Engineer: Which surface of this actinomycete acyl carrier protein does the antibody Fv cover, and what are the sequences?

Target: MSTHDMDELVRGALHEIAPEADLRGLAPADDLRETLGLDSLDFLQLVEVLSERTGVRIDEDDYPRLDTLAGTVEFLTSAPQRS

Starting design: VH: DVQLQESGPSLVKPSQTLSLTCSVTGDSVRGRAWSWIRKFPGNRLEYMGYVRGLSLTIYNPSLKSRISITRDTSKNQYYLDLNSVTTEDTATYYCANAPPRYWGQGTLVTVSA VL: DIVLTQSPATLSVTPGNSVSLSCRASQSILNDLHWYQQKSHESPRLLIKYASTLLSGIPSRFSGSGSGTDFTLSINSVETEDFGMYFCQQNFSSPRTFGGGTKLEIK

The predicted pose of the binder on its target:
Amino acid sequence: MSTHDMDELVRGALHEIAPEADLRGLAPADDLRETLGLDSLDFLQLVEVLSERTGVRIDEDDYPRLDTLAGTVEFLTSAPQRS
Amino acid sequence: DVQLQESGPSLVKPSQTLSLTCSVTGDSVRGRAWSWIRKFPGNRLEYMGYVRGLSLTIYNPSLKSRISITRDTSKNQYYLDLNSVTTEDTATYYCANAPPRYWGQGTLVTVSA
Amino acid sequence: DIVLTQSPATLSVTPGNSVSLSCRASQSILNDLHWYQQKSHESPRLLIKYASTLLSGIPSRFSGSGSGTDFTLSINSVETEDFGMYFCQQNFSSPRTFGGGTKLEIK
């Protein structure tokens, strides 16, 4: 999956867990939770949606790599998928 | 730089509505998350609630239906309305982004006859 | 509601000594625990986010640790400007809550 396609997937997942979010103002380096006002339960829902949509396993040790949109896209693009 | 400033009355009578304004510069209130937090005498902090995205408000259940947080994007302001106040609502009120990193200076509101 | 219990309520220290402040959550909040300092007549100041991440501009003598339910703020070699109130705060779930605070005062 291309970086562009993964970016759209992540934005779609963000919209699903936070339909009220204005993602057009979200810069790739912005902290997702701080910028969008998400709590940890929102973040865990995001992780679940991302894992389901991509087939990538996401563990607690991976969470620091998901701080930004760009980091999330990079993590999901480079991670091995379940087979 | 993001700056926030509270404004409104410093004295409110019991049973009235406490109404405060937070003026924001350096960022837009549209699409971001913004909160109201108060500090009671005795140094207890209460997270009153916040607004996020284009339409979502999340309130502390302890304030039930007494609280309303709204915003006006044309003025780049957001507001607190707290209905039916009592002397127990006497506190310093802060506006802040959510999660709170940038804070206003705080405004003391006294509820007294 | 997630209750954050801070201890001790008051901590007296001589400048130059090190201290640790405790915050305990009533349920696991993973690492969603943040530390604020509030000096007299000032607004709260965020020191540490997500248990251990020091904010830019905060002196390195401040550090945080812990996860789950037990969290610690450490101040190595307390300076006179460090006296004041310290609060922990969680954004794990609604309502967002603060701890009751620890007052750090000169001994």

Analyst: It covers an acidic patch of loops and short helices, roughly Glu20 to Leu44, with exposed leucines among the charges. Numbering is sequential along each chain. Antibody residues carry HC or LC, for heavy or light chain, and all others are the target's. Every structure here, and every gain, loss or tie, is computed rather than measured.

Engineer: Each mutant is compared with the parent, the best design so far. I can only afford mutations that improve binding. Does glycine in place of LC Asn91 qualify? This CDR-L3 residue forms a backbone-to-backbone hydrogen bond with Ser40.

Analyst: It doesn't; predicted binding drops sharply, and the mutant has no reliable placement on the target. Glycine can make the same backbone bond, so the asparagine may help hold the loop in a shape that presents it.

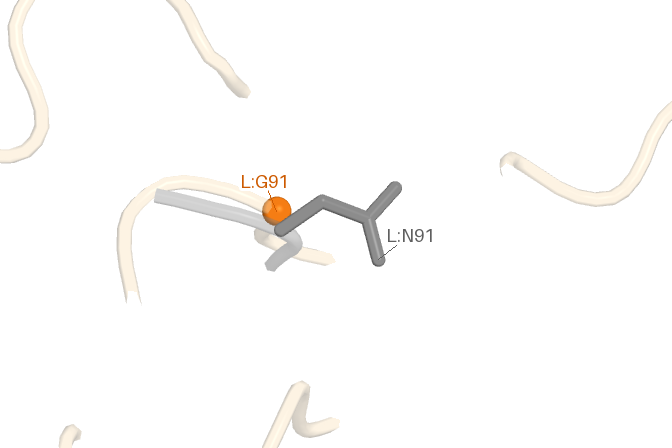
Glycine in place of LC Asn91, with no target residue near enough to draw; close-ups show old side chains in gray, new ones in orange and target residues in blue. In every panel, a dashed line is a polar contact in that particular model; some don't hold up in repeat predictions, and the text doesn't count them.

Engineer: HC Ala33, in CDR-H1, just grazes Thr35, Leu36 and Gly37. With threonine there, is the antibody a weaker or stronger partner?

Analyst: Much weaker, the predictions say. No dependable complex emerges. Threonine branches right beside the backbone and probably needs more room than this spot offers.

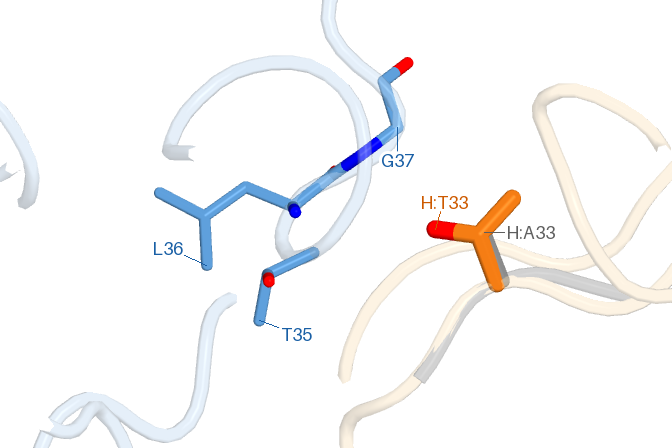
Threonine in place of HC Ala33, beside the target's Thr35, Leu36 and Gly37.

Engineer: LC Ser93, in CDR-L3, rests against Leu41. Does tyrosine in its place improve on the parent?

Analyst: No, predicted binding declines steeply, and how the mutant sits is uncertain. An aromatic ring can suit a leucine neighbor, but this one may be too bulky for the space.

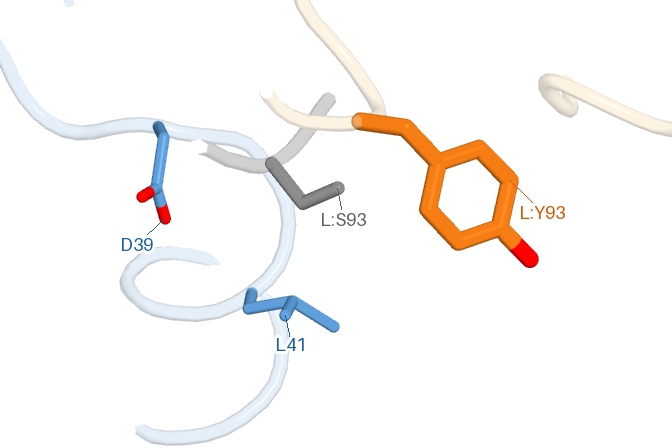
Tyrosine in place of LC Ser93, near the target's Asp39 and Leu41.

Engineer: Next door, LC Phe92 lies against Ser40 and Leu41 and makes backbone hydrogen bonds with both. Would tryptophan tighten or loosen the grip?

Analyst: Loosen it greatly, in the prediction, leaving no trustworthy binding geometry. The larger ring system may push the two backbones out of register, so staying aromatic seems insufficient.

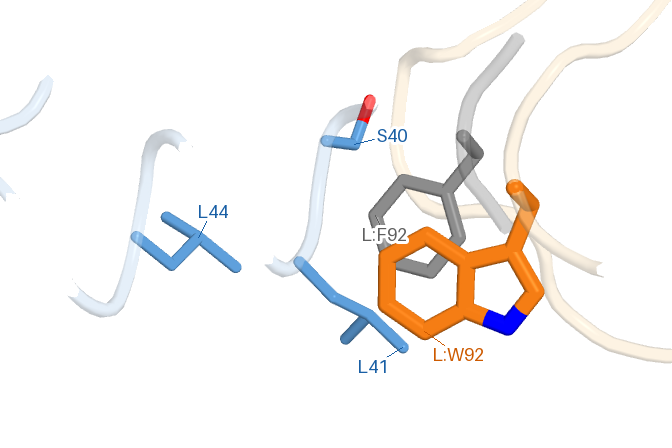
Tryptophan in place of LC Phe92, with the target's Ser40, Leu41 and Leu44.

Engineer: Describe the change in predicted affinity with phenylalanine in place of HC Arg30 and alanine in place of HC Ser55. The arginine, in CDR-H1, forms a salt bridge with Asp22, and the serine, in CDR-H2, brushes Glu20.

Analyst: Predicted affinity falls. Neither new residue keeps a consistent contact with the target. Losing the charge pair is a plausible cause, though the two mutations can't be judged separately.

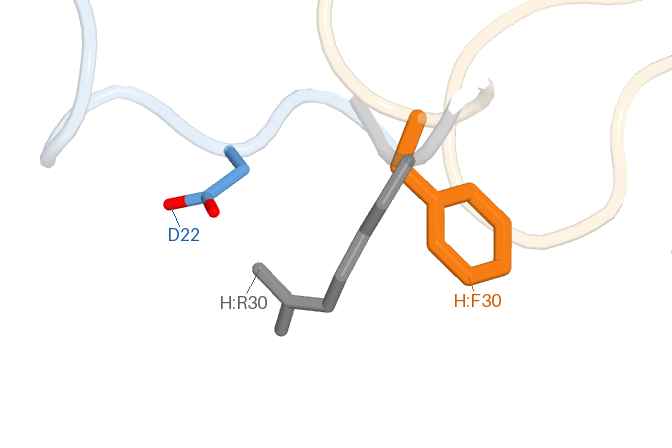
Phenylalanine in place of HC Arg30, with the target's Asp22.

Engineer: HC Leu54, in CDR-H2, leans on Asp22 and shares a backbone hydrogen bond with Glu20. If serine there were the only difference from the parent, would binding stay the same?

Analyst: No, it is predicted to increase, and this mutant becomes the parent. The backbone bond survives while the contact with Asp22 goes. A small polar side chain probably suits these acidic surroundings better than a greasy one pressed against a carboxylate.

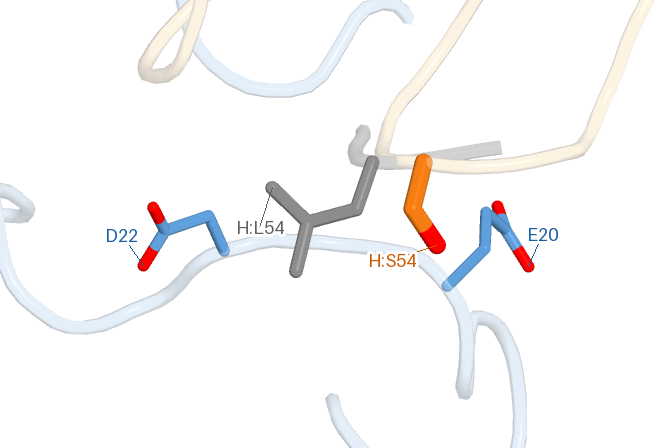
Serine in place of HC Leu54, near the target's Glu20 and Asp22.

Engineer: LC Tyr50, in CDR-L2, lies against Arg33. Does aspartate in its place earn a share of my budget?

Analyst: It doesn't; predicted binding goes far down. The aspartate finds no lasting partner, not even Arg33, and the salt bridge from framework residue LC Lys49 to Glu34 disappears. The ring likely gives the arginine a broad surface to rest on, whereas a short acid loses that and adds negative charge near Glu34.

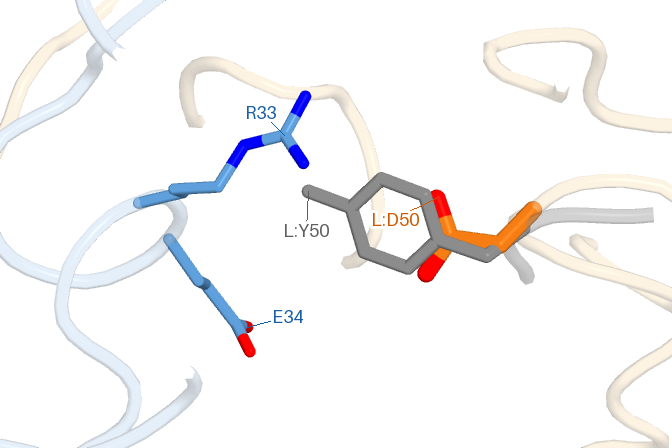
Aspartate in place of LC Tyr50, with the target's Arg33 and Glu34.

Engineer: Take leucine in place of HC Gly53, which skims Glu20 and Ala21 from CDR-H2, together with threonine in place of LC Ser93, which contacts Leu41. Weaker or stronger?

Analyst: Far weaker, as modelled, with no convincing arrangement of the complex. Both mutations add bulk close to the target, and either could be responsible.

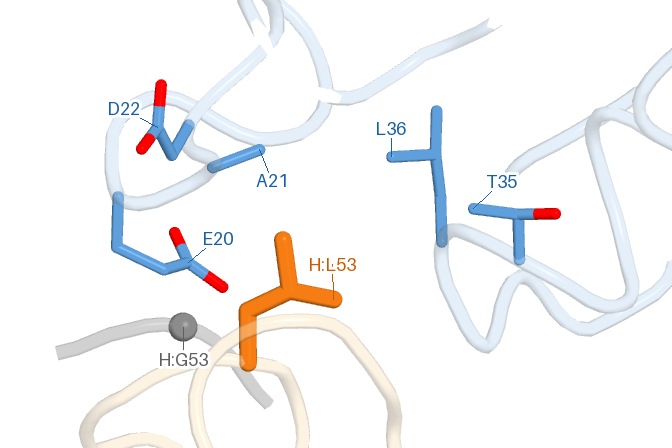
Leucine in place of HC Gly53, amid the target's Glu20, Ala21, Asp22, Thr35 and Leu36.

Engineer: Does asparagine alone in place of HC Gly53, with its faint touch on Glu20 and Ala21, bind better than the parent?

Analyst: No, predicted binding declines heavily. The asparagine gains a hydrogen bond to the Asp22 backbone, but HC Ser54 trades its backbone bond with Glu20 for simple contact. Across the interface, LC Phe92 loses its backbone bond to Leu41, and LC Arg96 its bond to the Gly37 backbone. Accommodating the side chain seems to shift the whole fit.

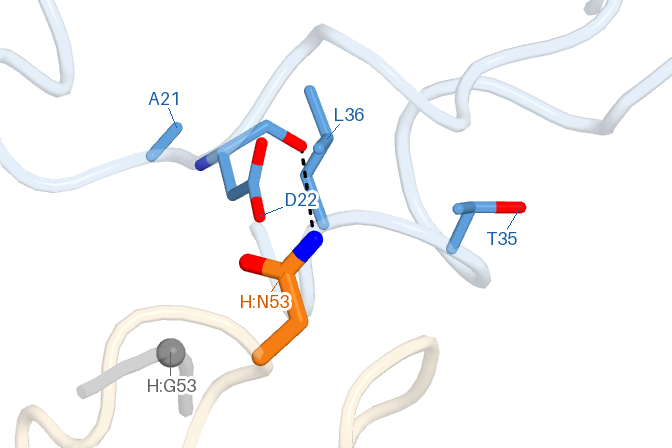
Asparagine in place of HC Gly53, with the parent laid onto the new pose, near the target's Ala21, Asp22, Thr35 and Leu36.

Engineer: Would the smaller serine in place of HC Gly53, at that same spot by Glu20 and Ala21, tighten or loosen the grip?

Analyst: Loosen it markedly, by prediction, and the antibody's position becomes doubtful. Even a small side chain may be too much, or the loop may need a backbone bend that glycine adopts most easily.

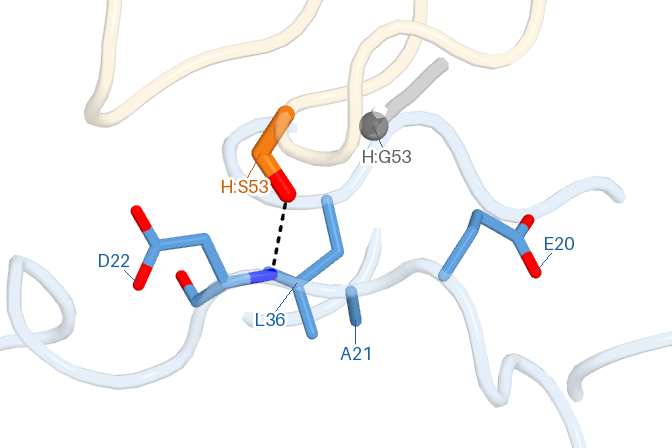
Serine in place of HC Gly53, with the target's Glu20, Ala21, Asp22 and Leu36.

Engineer: And what happens to predicted affinity with proline in place of HC Gly53, again facing Glu20 and Ala21?

Analyst: It falls a long way. Proline reaches Leu36, and HC Tyr50 now touches Gly37 and bonds to its backbone, while LC Arg96 loses its bond there. HC Ser54 again swaps its Glu20 backbone bond for plain contact, and HC Leu56 leaves Glu20. The new contacts apparently don't repay the rearrangement, which fits a need for glycine's size or flexibility.

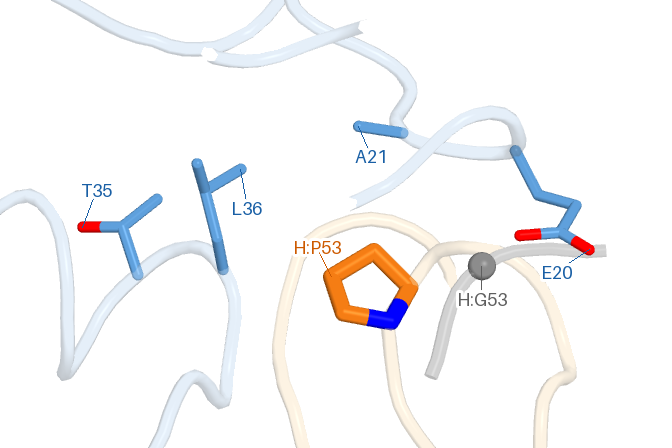
Proline in place of HC Gly53, among the target's Glu20, Ala21, Thr35 and Leu36.

Engineer: If histidine in place of LC Ser93, the residue against Leu41, were the only change, would binding hold level?

Analyst: No, it is expected to decrease substantially. Histidine still rests on Leu41, so the contacts don't explain the loss. Together with the tyrosine result, it suggests that rings fit poorly here.

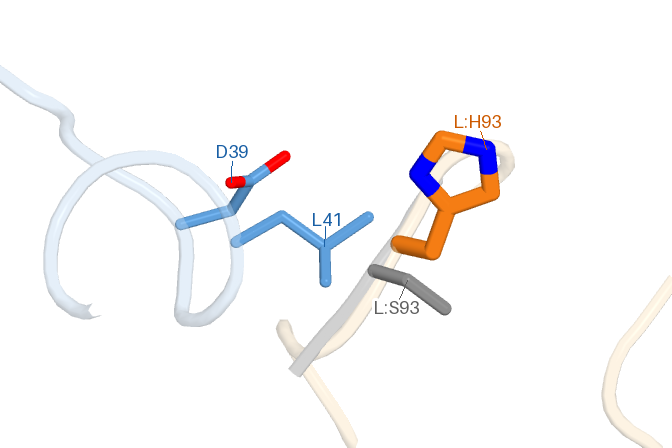
Histidine in place of LC Ser93, near the target's Asp39 and Leu41.

Engineer: HC Ser55 has only a glancing contact with Glu20. Is threonine in its place worth paying for?

Analyst: It is; predicted binding goes up, so this becomes the parent, keeping HC Ser54. Threonine still hardly meets Glu20. Elsewhere, HC Arg52 gains a hydrogen bond to the Leu36 backbone and LC Tyr50 gains one to Arg33, while the HC Ser54 backbone bond and the LC Lys49 salt bridge to Glu34 are lost. The effect looks indirect, perhaps through loop shape, but that mixed exchange gives no clear cause.

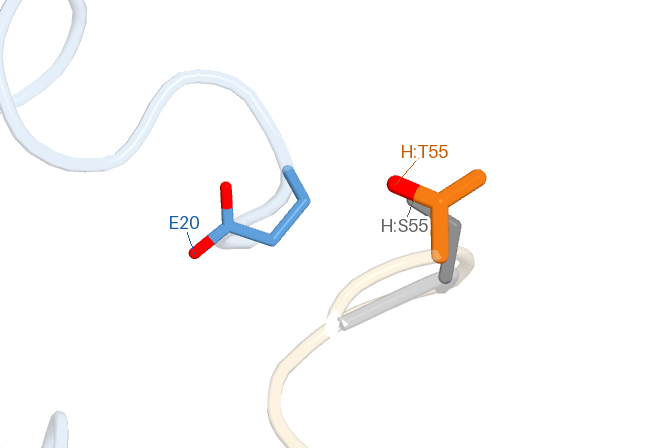
Threonine in place of HC Ser55, beside the target's Glu20.

Engineer: Now combine aspartate in place of LC Tyr50 with glutamate in place of LC Phe92. The tyrosine contacts and hydrogen-bonds to Arg33, and the phenylalanine holds Ser40 and Leu41 through packing and backbone bonds. Is that a weaker or stronger partner?

Analyst: Much weaker, it appears from the prediction, with no credible docking. Two aromatic surfaces give way to acids facing an already acidic target. The aspartate is damaging alone in an earlier parent, so the glutamate's share is unknown.

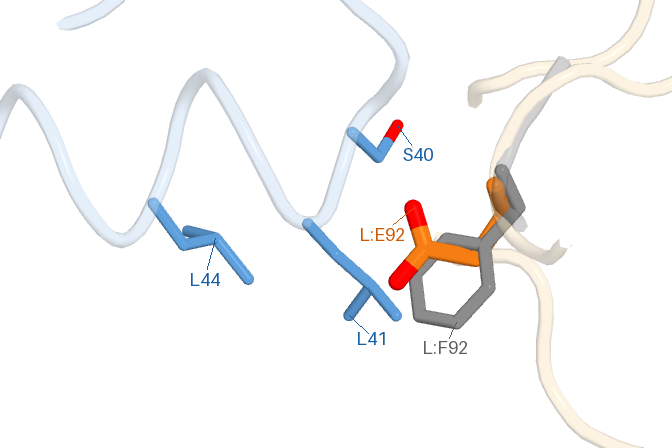
Glutamate in place of LC Phe92, with the mutant laid onto the parent's pose, near the target's Ser40, Leu41 and Leu44.

Engineer: HC Gly31, in CDR-H1, lightly touches Asp22, Thr35 and Leu36, and HC Pro99, in CDR-H3, sits against Glu34. Do arginine in place of the glycine and methionine in place of the proline improve on the parent?

Analyst: Yes, predicted binding improves, and both are kept. The arginine lies against Gly25, hydrogen-bonds to its backbone and forms a salt bridge with Asp30. Methionine maintains the Glu34 contact, and HC Arg52 gains a bond to the Gly37 backbone. A long cation reaching another acid is a plausible benefit, but neither mutation appears alone, so the credit belongs to the pair.

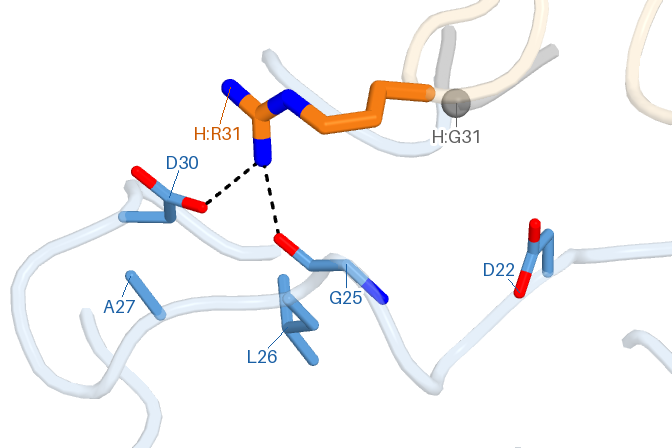
Arginine in place of HC Gly31, with the target's Asp22, Gly25, Leu26, Ala27 and Asp30.

Engineer: Which design is best overall?

Analyst: That one, carrying HC Arg31, HC Ser54, HC Thr55 and HC Met99. It is predicted to bind far better than the starting design, with a confidently modelled interface.

Final design: VH: DVQLQESGPSLVKPSQTLSLTCSVTGDSVRRRAWSWIRKFPGNRLEYMGYVRGSTLTIYNPSLKSRISITRDTSKNQYYLDLNSVTTEDTATYYCANAMPRYWGQGTLVTVSA VL: DIVLTQSPATLSVTPGNSVSLSCRASQSILNDLHWYQQKSHESPRLLIKYASTLLSGIPSRFSGSGSGTDFTLSINSVETEDFGMYFCQQNFSSPRTFGGGTKLEIK

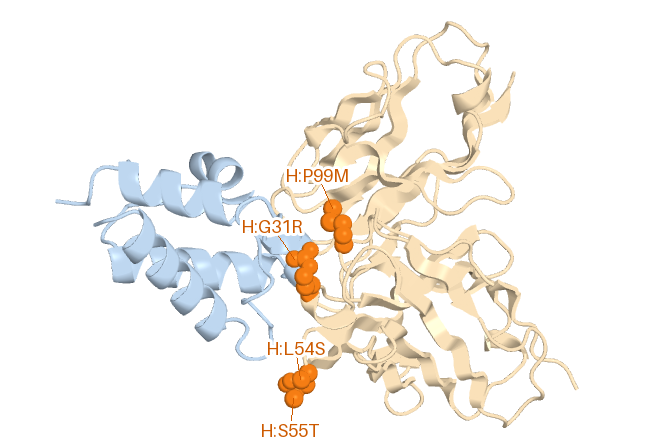
The whole final complex, with the target pale blue, the antibody pale orange and side chains that differ from the start as orange spheres.

Engineer: So what does this target want from a binder?

Analyst: The predictions favor positive side chains facing its acids. In the final model, HC Arg52 pairs with Glu20 and Asp42, HC Arg31 with Asp30, HC Arg101 with Glu34, and LC Lys49 with Asp31. HC Arg30 rests on Asp22, HC Met99 on Glu34, and HC Leu56 on Glu20.

They also favor a close fit along the target's backbone. HC Ala33 bonds to Thr35, HC Arg52 and LC Arg96 to Gly37, and LC Asn91 and LC Phe92 to Ser40, with the phenylalanine also holding Leu41. Keep those, along with the LC Tyr50 ring against Arg33, serine at LC 93, and small polar residues at HC 54 and 55.

They disfavor replacing HC Gly53, enlarging HC Ala33, LC Phe92 or LC Ser93, stripping LC Asn91 to glycine, and trading LC Tyr50 for an acid.